Engineer: The target is an ADP-ribosyltransferase from Flavobacteriales: MKFYTTNAGYKNFNKALRGEIKITEFYKTQEKMMNEALEKLPIYESENLLYRIENLTDAQINEYYKVGKDIENKHFTSTSYSADAIAESMKKRPYSVLIRIESKNGRLIESLSIKREEKEIIFSSKTKFYVKEITNTNNPLDYSEIKTIKLIEK

The starting design is an 82-residue minibinder: MTFEEIEAEARRAFVASVNRYPDQFLRDPPTEEDLSQFIKWFVILHGPDDAFLSPAEARRIRRALMRELRRLIREFRRRRRR

In silico complex, binder last:
Amino acid sequence: MKFYTTNAGYKNFNKALRGEIKITEFYKTQEKMMNEALEKLPIYESENLLYRIENLTDAQINEYYKVGKDIENKHFTSTSYSADAIAESMKKRPYSVLIRIESKNGRLIESLSIKREEKEIIFSSKTKFYVKEITNTNNPLDYSEIKTIKLIEK
Amino acid sequence: MTFEEIEAEARRAFVASVNRYPDQFLRDPPTEEDLSQFIKWFVILHGPDDAFLSPAEARRIRRALMRELRRLIREFRRRRRR
């Protein structure tokens, strides 16, 4: 049996957690429930860095991702351990930057996802990351160069 | 935990939340997508370790929660007119 939901509901929820829109009591309850549920899920144990894409301007990158500094994602951070999964996302949505994450407490939701091919790892709300470097690496989609931010979970 | 137990528990938890904060729910009601995410994570938290809901089961629970939400909003609006 597979759980069939869309990711569309995450956009407003994560905006609220980031303070971009008003956080409702429904969203506060949802945050608590999701963090509790993540504690039941297995930890991603591999040394392989996780993948995430974002569509940010250089100004937005420089404002949030400062090499040598910590960041705190007040929202839930969704990633994949699969380069193929990220390449499929790159075909479907705009992106400007690749994020590679060294995980400590990321949680596997693969068995609970309606699309197990996404190979998804989720970090709890308020997870802190160290911004290790910003460089160019190979784009998983087409092997061109892409600006890449390396994060280490604290 | 059976499907019927999951539905009843999810409905109870949702109704309690609405009744606790009715002004907030009137102003910013959850969307269907918000309820779909609530149901997903409720099942992960309270269901068996490998449990999933079928698309039909998830839609059924979502519709039940939407009906409860609409009903409670109407009841609250009636009380405010007194």

What is the site like?

Analyst: It is mostly helical, with nonpolar target residues such as F26, M33, A37 and L41 alongside charged E25, E36 and K40. Target Y10 and loop residues I109 and L112 also contribute. The binder meets it mainly through helix 3, helix 2 and the loop between them. All structures and binding changes here come from computer predictions of each variant, not from measurement. Each candidate is compared with the reference, the best design so far.

Engineer: What does L45Y do in binder helix 3?

Analyst: It is predicted to be strongly deleterious. Leucine rests against target E36 and A37 while its backbone hydrogen-bonds to target K40. With tyrosine, the binder has no reliable placement, perhaps because the ring is too large to lie so close to the target helix.

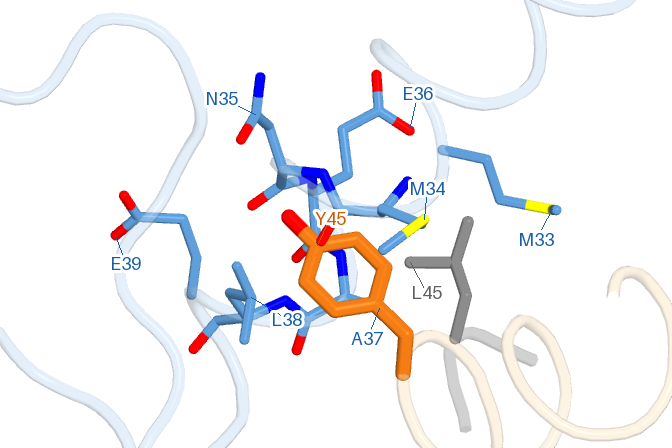
L45Y overlaid on the reference pose, with the old side chain gray, the new one orange and target residues, including M33, E36 and A37, blue. Each close-up shows one of several predicted models, with close polar atoms joined by dashes; the description keeps to bonds found in a majority of the models.

Engineer: And L45H?

Analyst: This swap is also predicted to be strongly deleterious. No dependable complex emerges. Histidine is smaller than tyrosine but still flat and polar, so it may be a poor substitute for leucine's branched hydrocarbon against target A37.

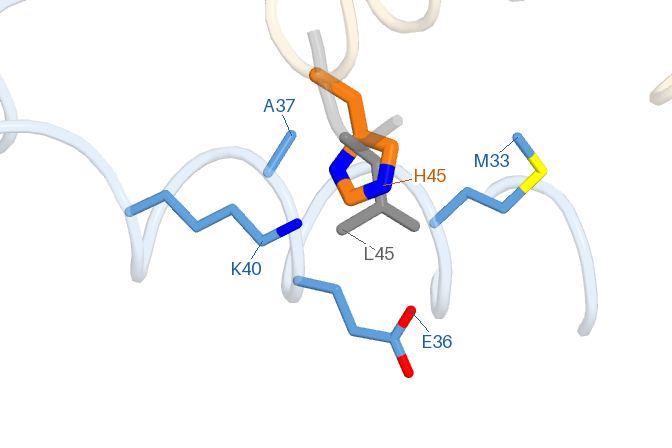
L45H with target M33, E36, A37 and K40.

Engineer: How about I44G, next door?

Analyst: That is predicted to be deleterious. Isoleucine touches target A37, L41 and L112, with a backbone hydrogen bond to target K40. The glycine candidate binds in a different pose, forming a backbone-to-backbone hydrogen bond with target N7. Removing the side chain probably takes away a nonpolar anchor.

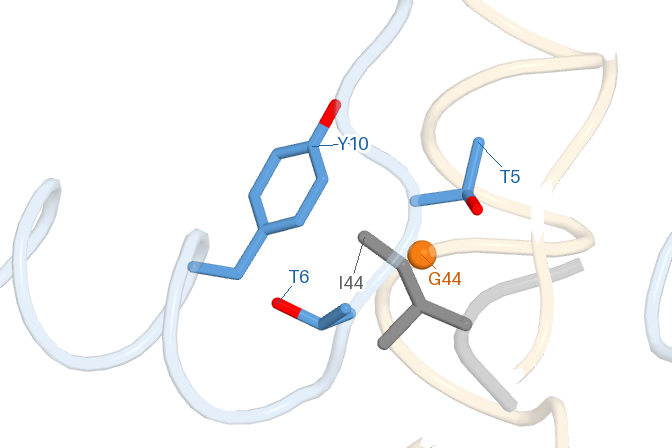
I44G with target T5, T6 and Y10, the old binder overlaid on the new pose.

Engineer: What about R27P, in the loop after binder helix 2?

Analyst: The predicted effect is strongly deleterious. Arginine sits near the like charge of target K22, while proline makes no lasting contact. The binder shifts, losing hydrogen bonds from D34 to target Y27 and from Q37 to target Q30, plus I44's contact with target L41, though W41 gains packing against target Y10. Proline's restricted backbone may cost more than relieving the repulsion gains.

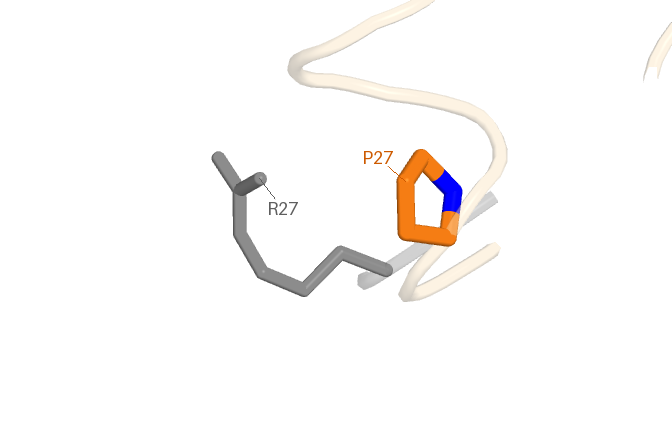
R27P, the old binder overlaid on the new pose, with no target residue near enough to draw.

Engineer: What happens with I44Y?

Analyst: It is predicted to be highly deleterious. Isoleucine fits among target A37, L41 and L112, whereas tyrosine leaves the binding arrangement uncertain. A long ring with a polar tip plausibly suits that nonpolar patch poorly.

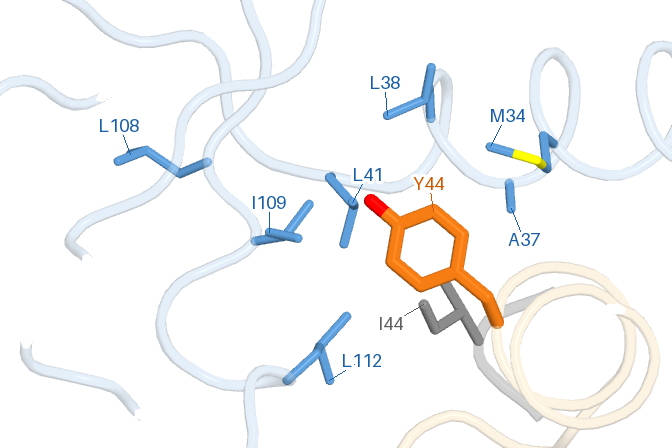
I44Y overlaid on the reference pose, near target A37, L41, I109 and L112.

Engineer: And P55E, in binder helix 4?

Analyst: This candidate is predicted to be neutral. Neither proline nor glutamate keeps a contact with the target, which may be why the added charge matters little. The reference retains proline.

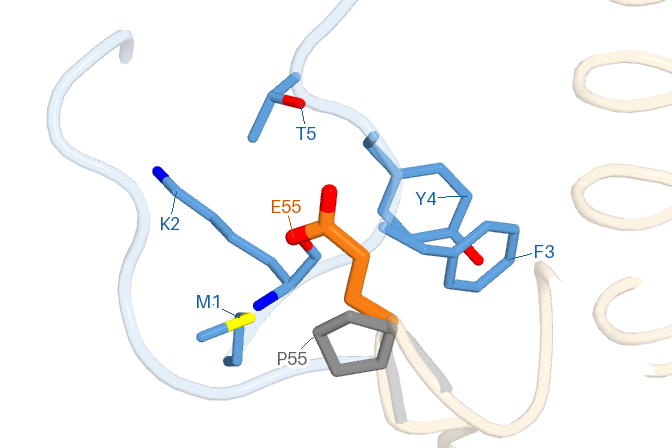
P55E with target residues M1 through T5.

Engineer: How does I44R fare?

Analyst: It is predicted to be strongly deleterious. The binder cannot be placed with confidence. Arginine would bring a charge to isoleucine's spot beside target L41 and L112. Taken with glycine and tyrosine, this suggests a need for a medium-sized hydrophobic side chain.

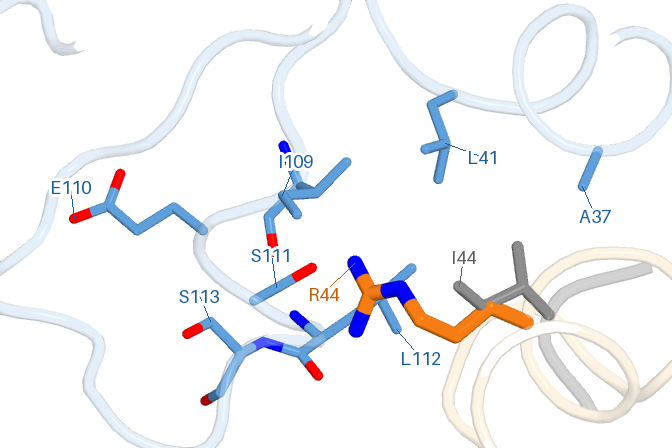
I44R overlaid on the reference pose, near target A37, L41 and L112.

Engineer: What about K40R, in the binder's helix 3?

Analyst: The prediction is neutral. Lysine only grazes target Y10 and I109, while arginine reaches a salt bridge with target E120. Exposed charges already interact well with water, so pairing them may add little. The swap is not kept.

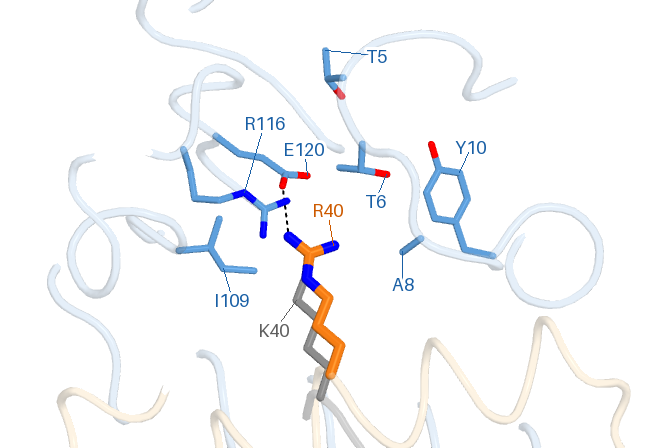
Binder K40R with target Y10, I109, R116 and E120.

Engineer: And Y21F, in the loop before binder helix 2?

Analyst: It is predicted to be beneficial. Both rings lie against target E25, and the swap removes only a hydroxyl. Elsewhere, binder W41 loses its hydrogen bond to target Y10, so the contacts do not explain the gain. This candidate becomes the reference.

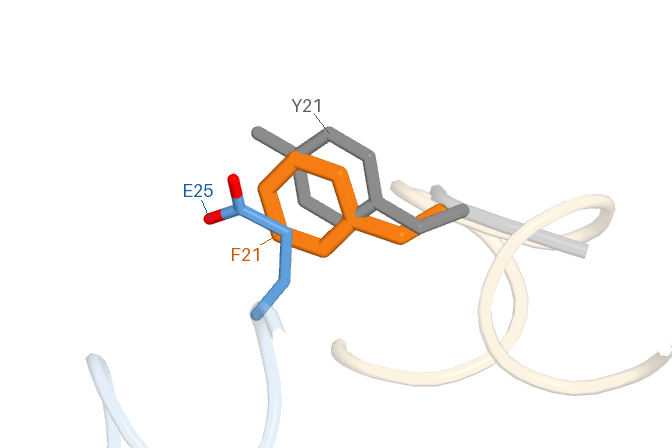
Y21F beside target E25.

Engineer: With F21 in place, what does L45Y do?

Analyst: It is again predicted to be strongly deleterious. Leucine's fit against target E36 and A37 gives way to an uncertain pose. The loop swap apparently does nothing to accommodate a ring here.

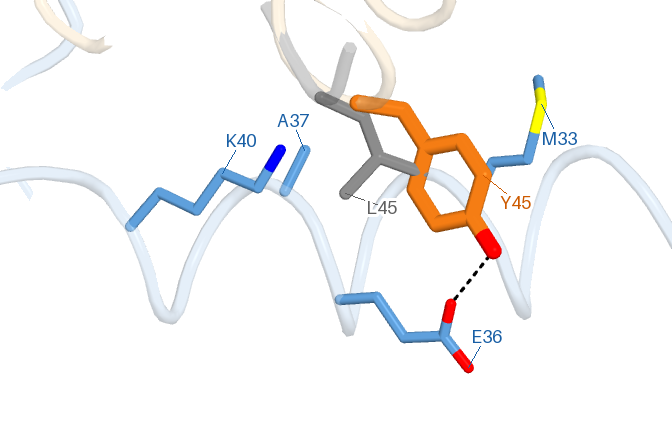
L45Y with target M33, E36, A37 and K40.

Engineer: What about G47L, in the loop after binder helix 3?

Analyst: This swap is predicted to be beneficial. Leucine keeps glycine's backbone hydrogen bond to target K40 and adds no contact of its own. Farther away, binder Q24 gains contact with target F26 and T29, including a hydrogen bond to T29, while binder F14 leaves target F26. A less flexible loop may seat the binder slightly differently. The reference now carries Y21F+G47L.

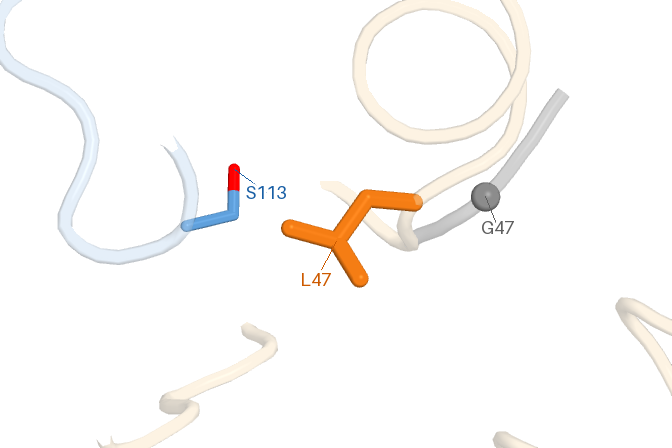
G47L with target S113.

Engineer: And L45Y on that reference?

Analyst: The prediction remains strongly deleterious. Leucine still meets target E36, A37 and K40, and tyrosine again yields no trustworthy complex. The same result across these backgrounds points to a local problem of fit.

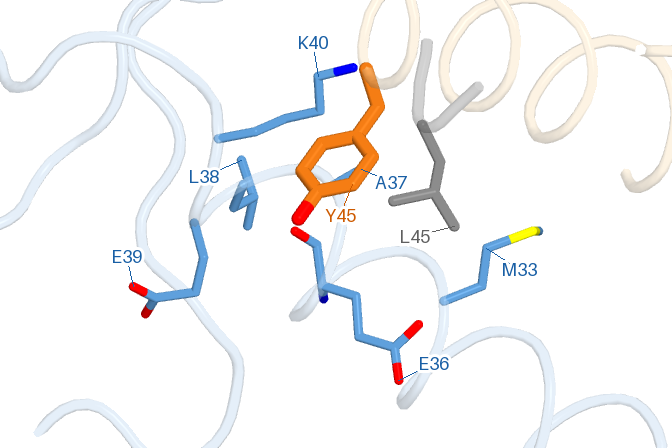
L45Y overlaid on the reference pose, near target M33, E36, A37 and K40.

Engineer: How does F25Y fare in binder helix 2?

Analyst: It is predicted to be highly deleterious. Either ring contacts target F26, but the pose shifts. Binder Q24 loses its hold on target F26 and T29, and binder F14 returns to target F26. Accommodating the hydroxyl may undo the arrangement that comes with G47L.

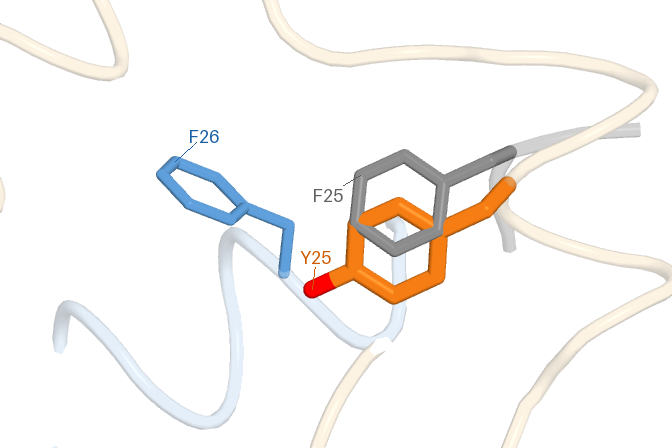
F25Y beside target F26, the old binder overlaid on the new pose.

Engineer: And F42Y, in binder helix 3?

Analyst: That too is predicted to be strongly deleterious. Phenylalanine lies against target M33, and the tyrosine candidate has no well-defined pose. Methionine pairs well with an aromatic ring, but an added hydroxyl could be crowded or buried without a good partner.

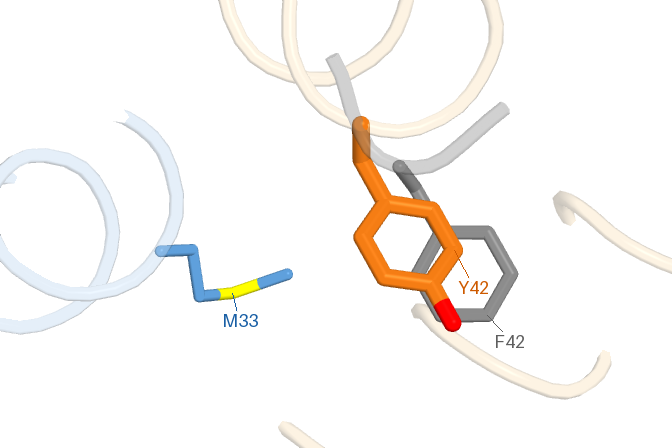
F42Y beside target M33.

Engineer: What does A58Q do in binder helix 4?

Analyst: A strongly deleterious effect is predicted. Alanine sits against target S113, whereas glutamine holds no consistent contact, and binder Q24 loses target F26 and T29. The longer side chain may prevent a close approach, with effects across the interface.

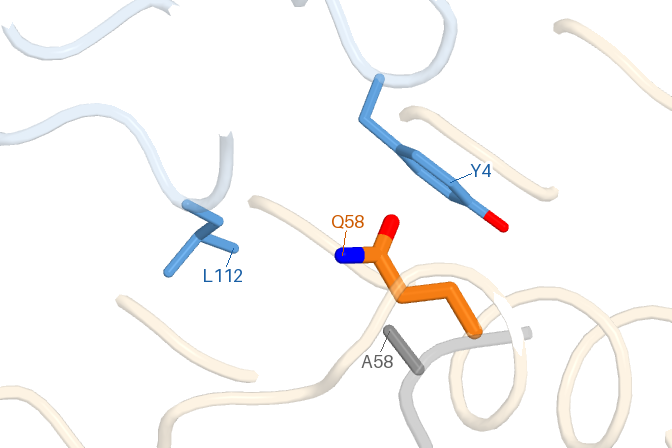
A58Q with target Y4 and L112, the old binder overlaid on the new pose.

Engineer: What about F21Y, restoring the binder's original residue?

Analyst: It is predicted to be neutral. Neither ring now stays in touch with the target, though binder I44 loses its backbone hydrogen bond to target K40. Phenylalanine's earlier advantage seems to depend on the background. The reference keeps F21.

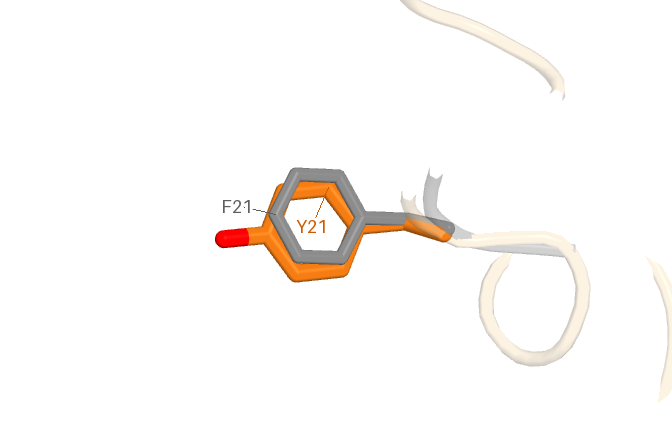
F21Y, with no target residue near enough to draw.

Engineer: And R62T, in binder helix 4?

Analyst: This candidate is predicted to be strongly deleterious. Arginine only brushes target S113, yet threonine leaves the binder without a reliable pose. So slight a contact does not explain this, though threonine's branching near the backbone could unsettle the helix.

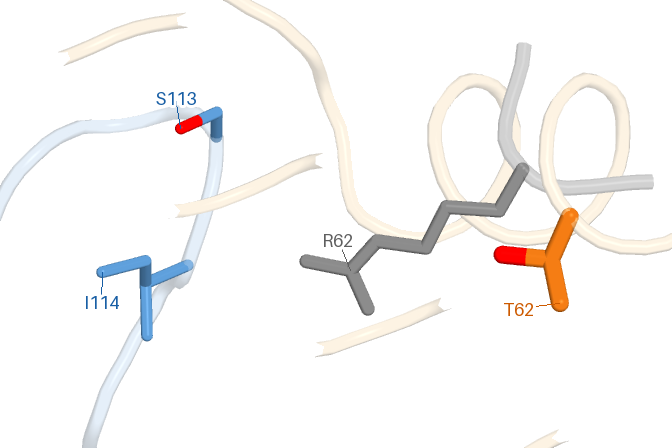
R62T overlaid on the reference pose, near target S113 and I114.

Engineer: How about K40I in the binder?

Analyst: It is predicted to be deleterious. Lysine skims target Y10, while isoleucine settles against target I109, I114 and K115 in a shifted pose. Binder F21 and L45 pick up target F26 and M33, respectively, and binder D28 hydrogen-bonds to target N12. However, binder Q24 loses target E25 and T29. The new contacts apparently do not make up for the displacement.

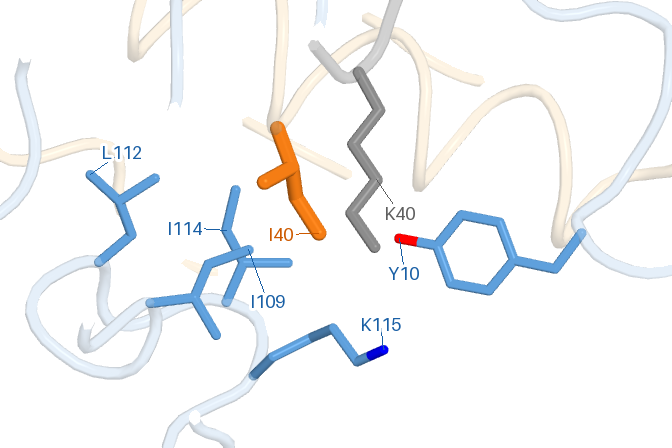
Binder K40I with target Y10, I109, L112, I114 and K115.

Engineer: Which design is best overall?

Analyst: It carries Y21F+G47L, together predicted to be strongly beneficial relative to the start: MTFEEIEAEARRAFVASVNRFPDQFLRDPPTEEDLSQFIKWFVILHLPDDAFLSPAEARRIRRALMRELRRLIREFRRRRRR

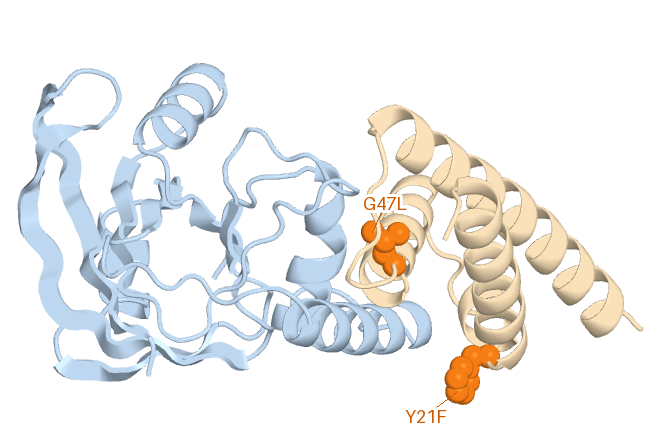
The whole complex, with the target pale blue, the binder pale orange and the Y21F+G47L side chains as orange spheres.

Engineer: What does this target want from a binder?

Analyst: The predictions favor a hydrophobic face on binder helix 3. Its W41 lies among target M34, A37, L38, I109 and I122 and hydrogen-bonds to target Y10 in this design. Binder F38 and F42 cover target M33, while aliphatic I44 and L45 meet target L41 and A37, respectively. Binder F25, P30, L35 and F38 gather around target F26.

Polar contacts border that core. Binder Q24 and D34 hydrogen-bond to target T29 and Y27, and binder D28 and D49 form salt bridges with target K22 and K40. Backbone groups at binder 44, 45 and 47 also engage target K40. For positions never swapped, including binder W41, these roles rest on the modelled structure alone.

On the binder, the predictions favor leucine over glycine at 47, small alanine at 58, arginine at 62 and a positive side chain at 40. Either phenylalanine or tyrosine serves at 21 once L47 is present. They disfavor tyrosine at 25 or 42, polar rings at 45, proline at 27, and glycine, tyrosine or arginine at 44.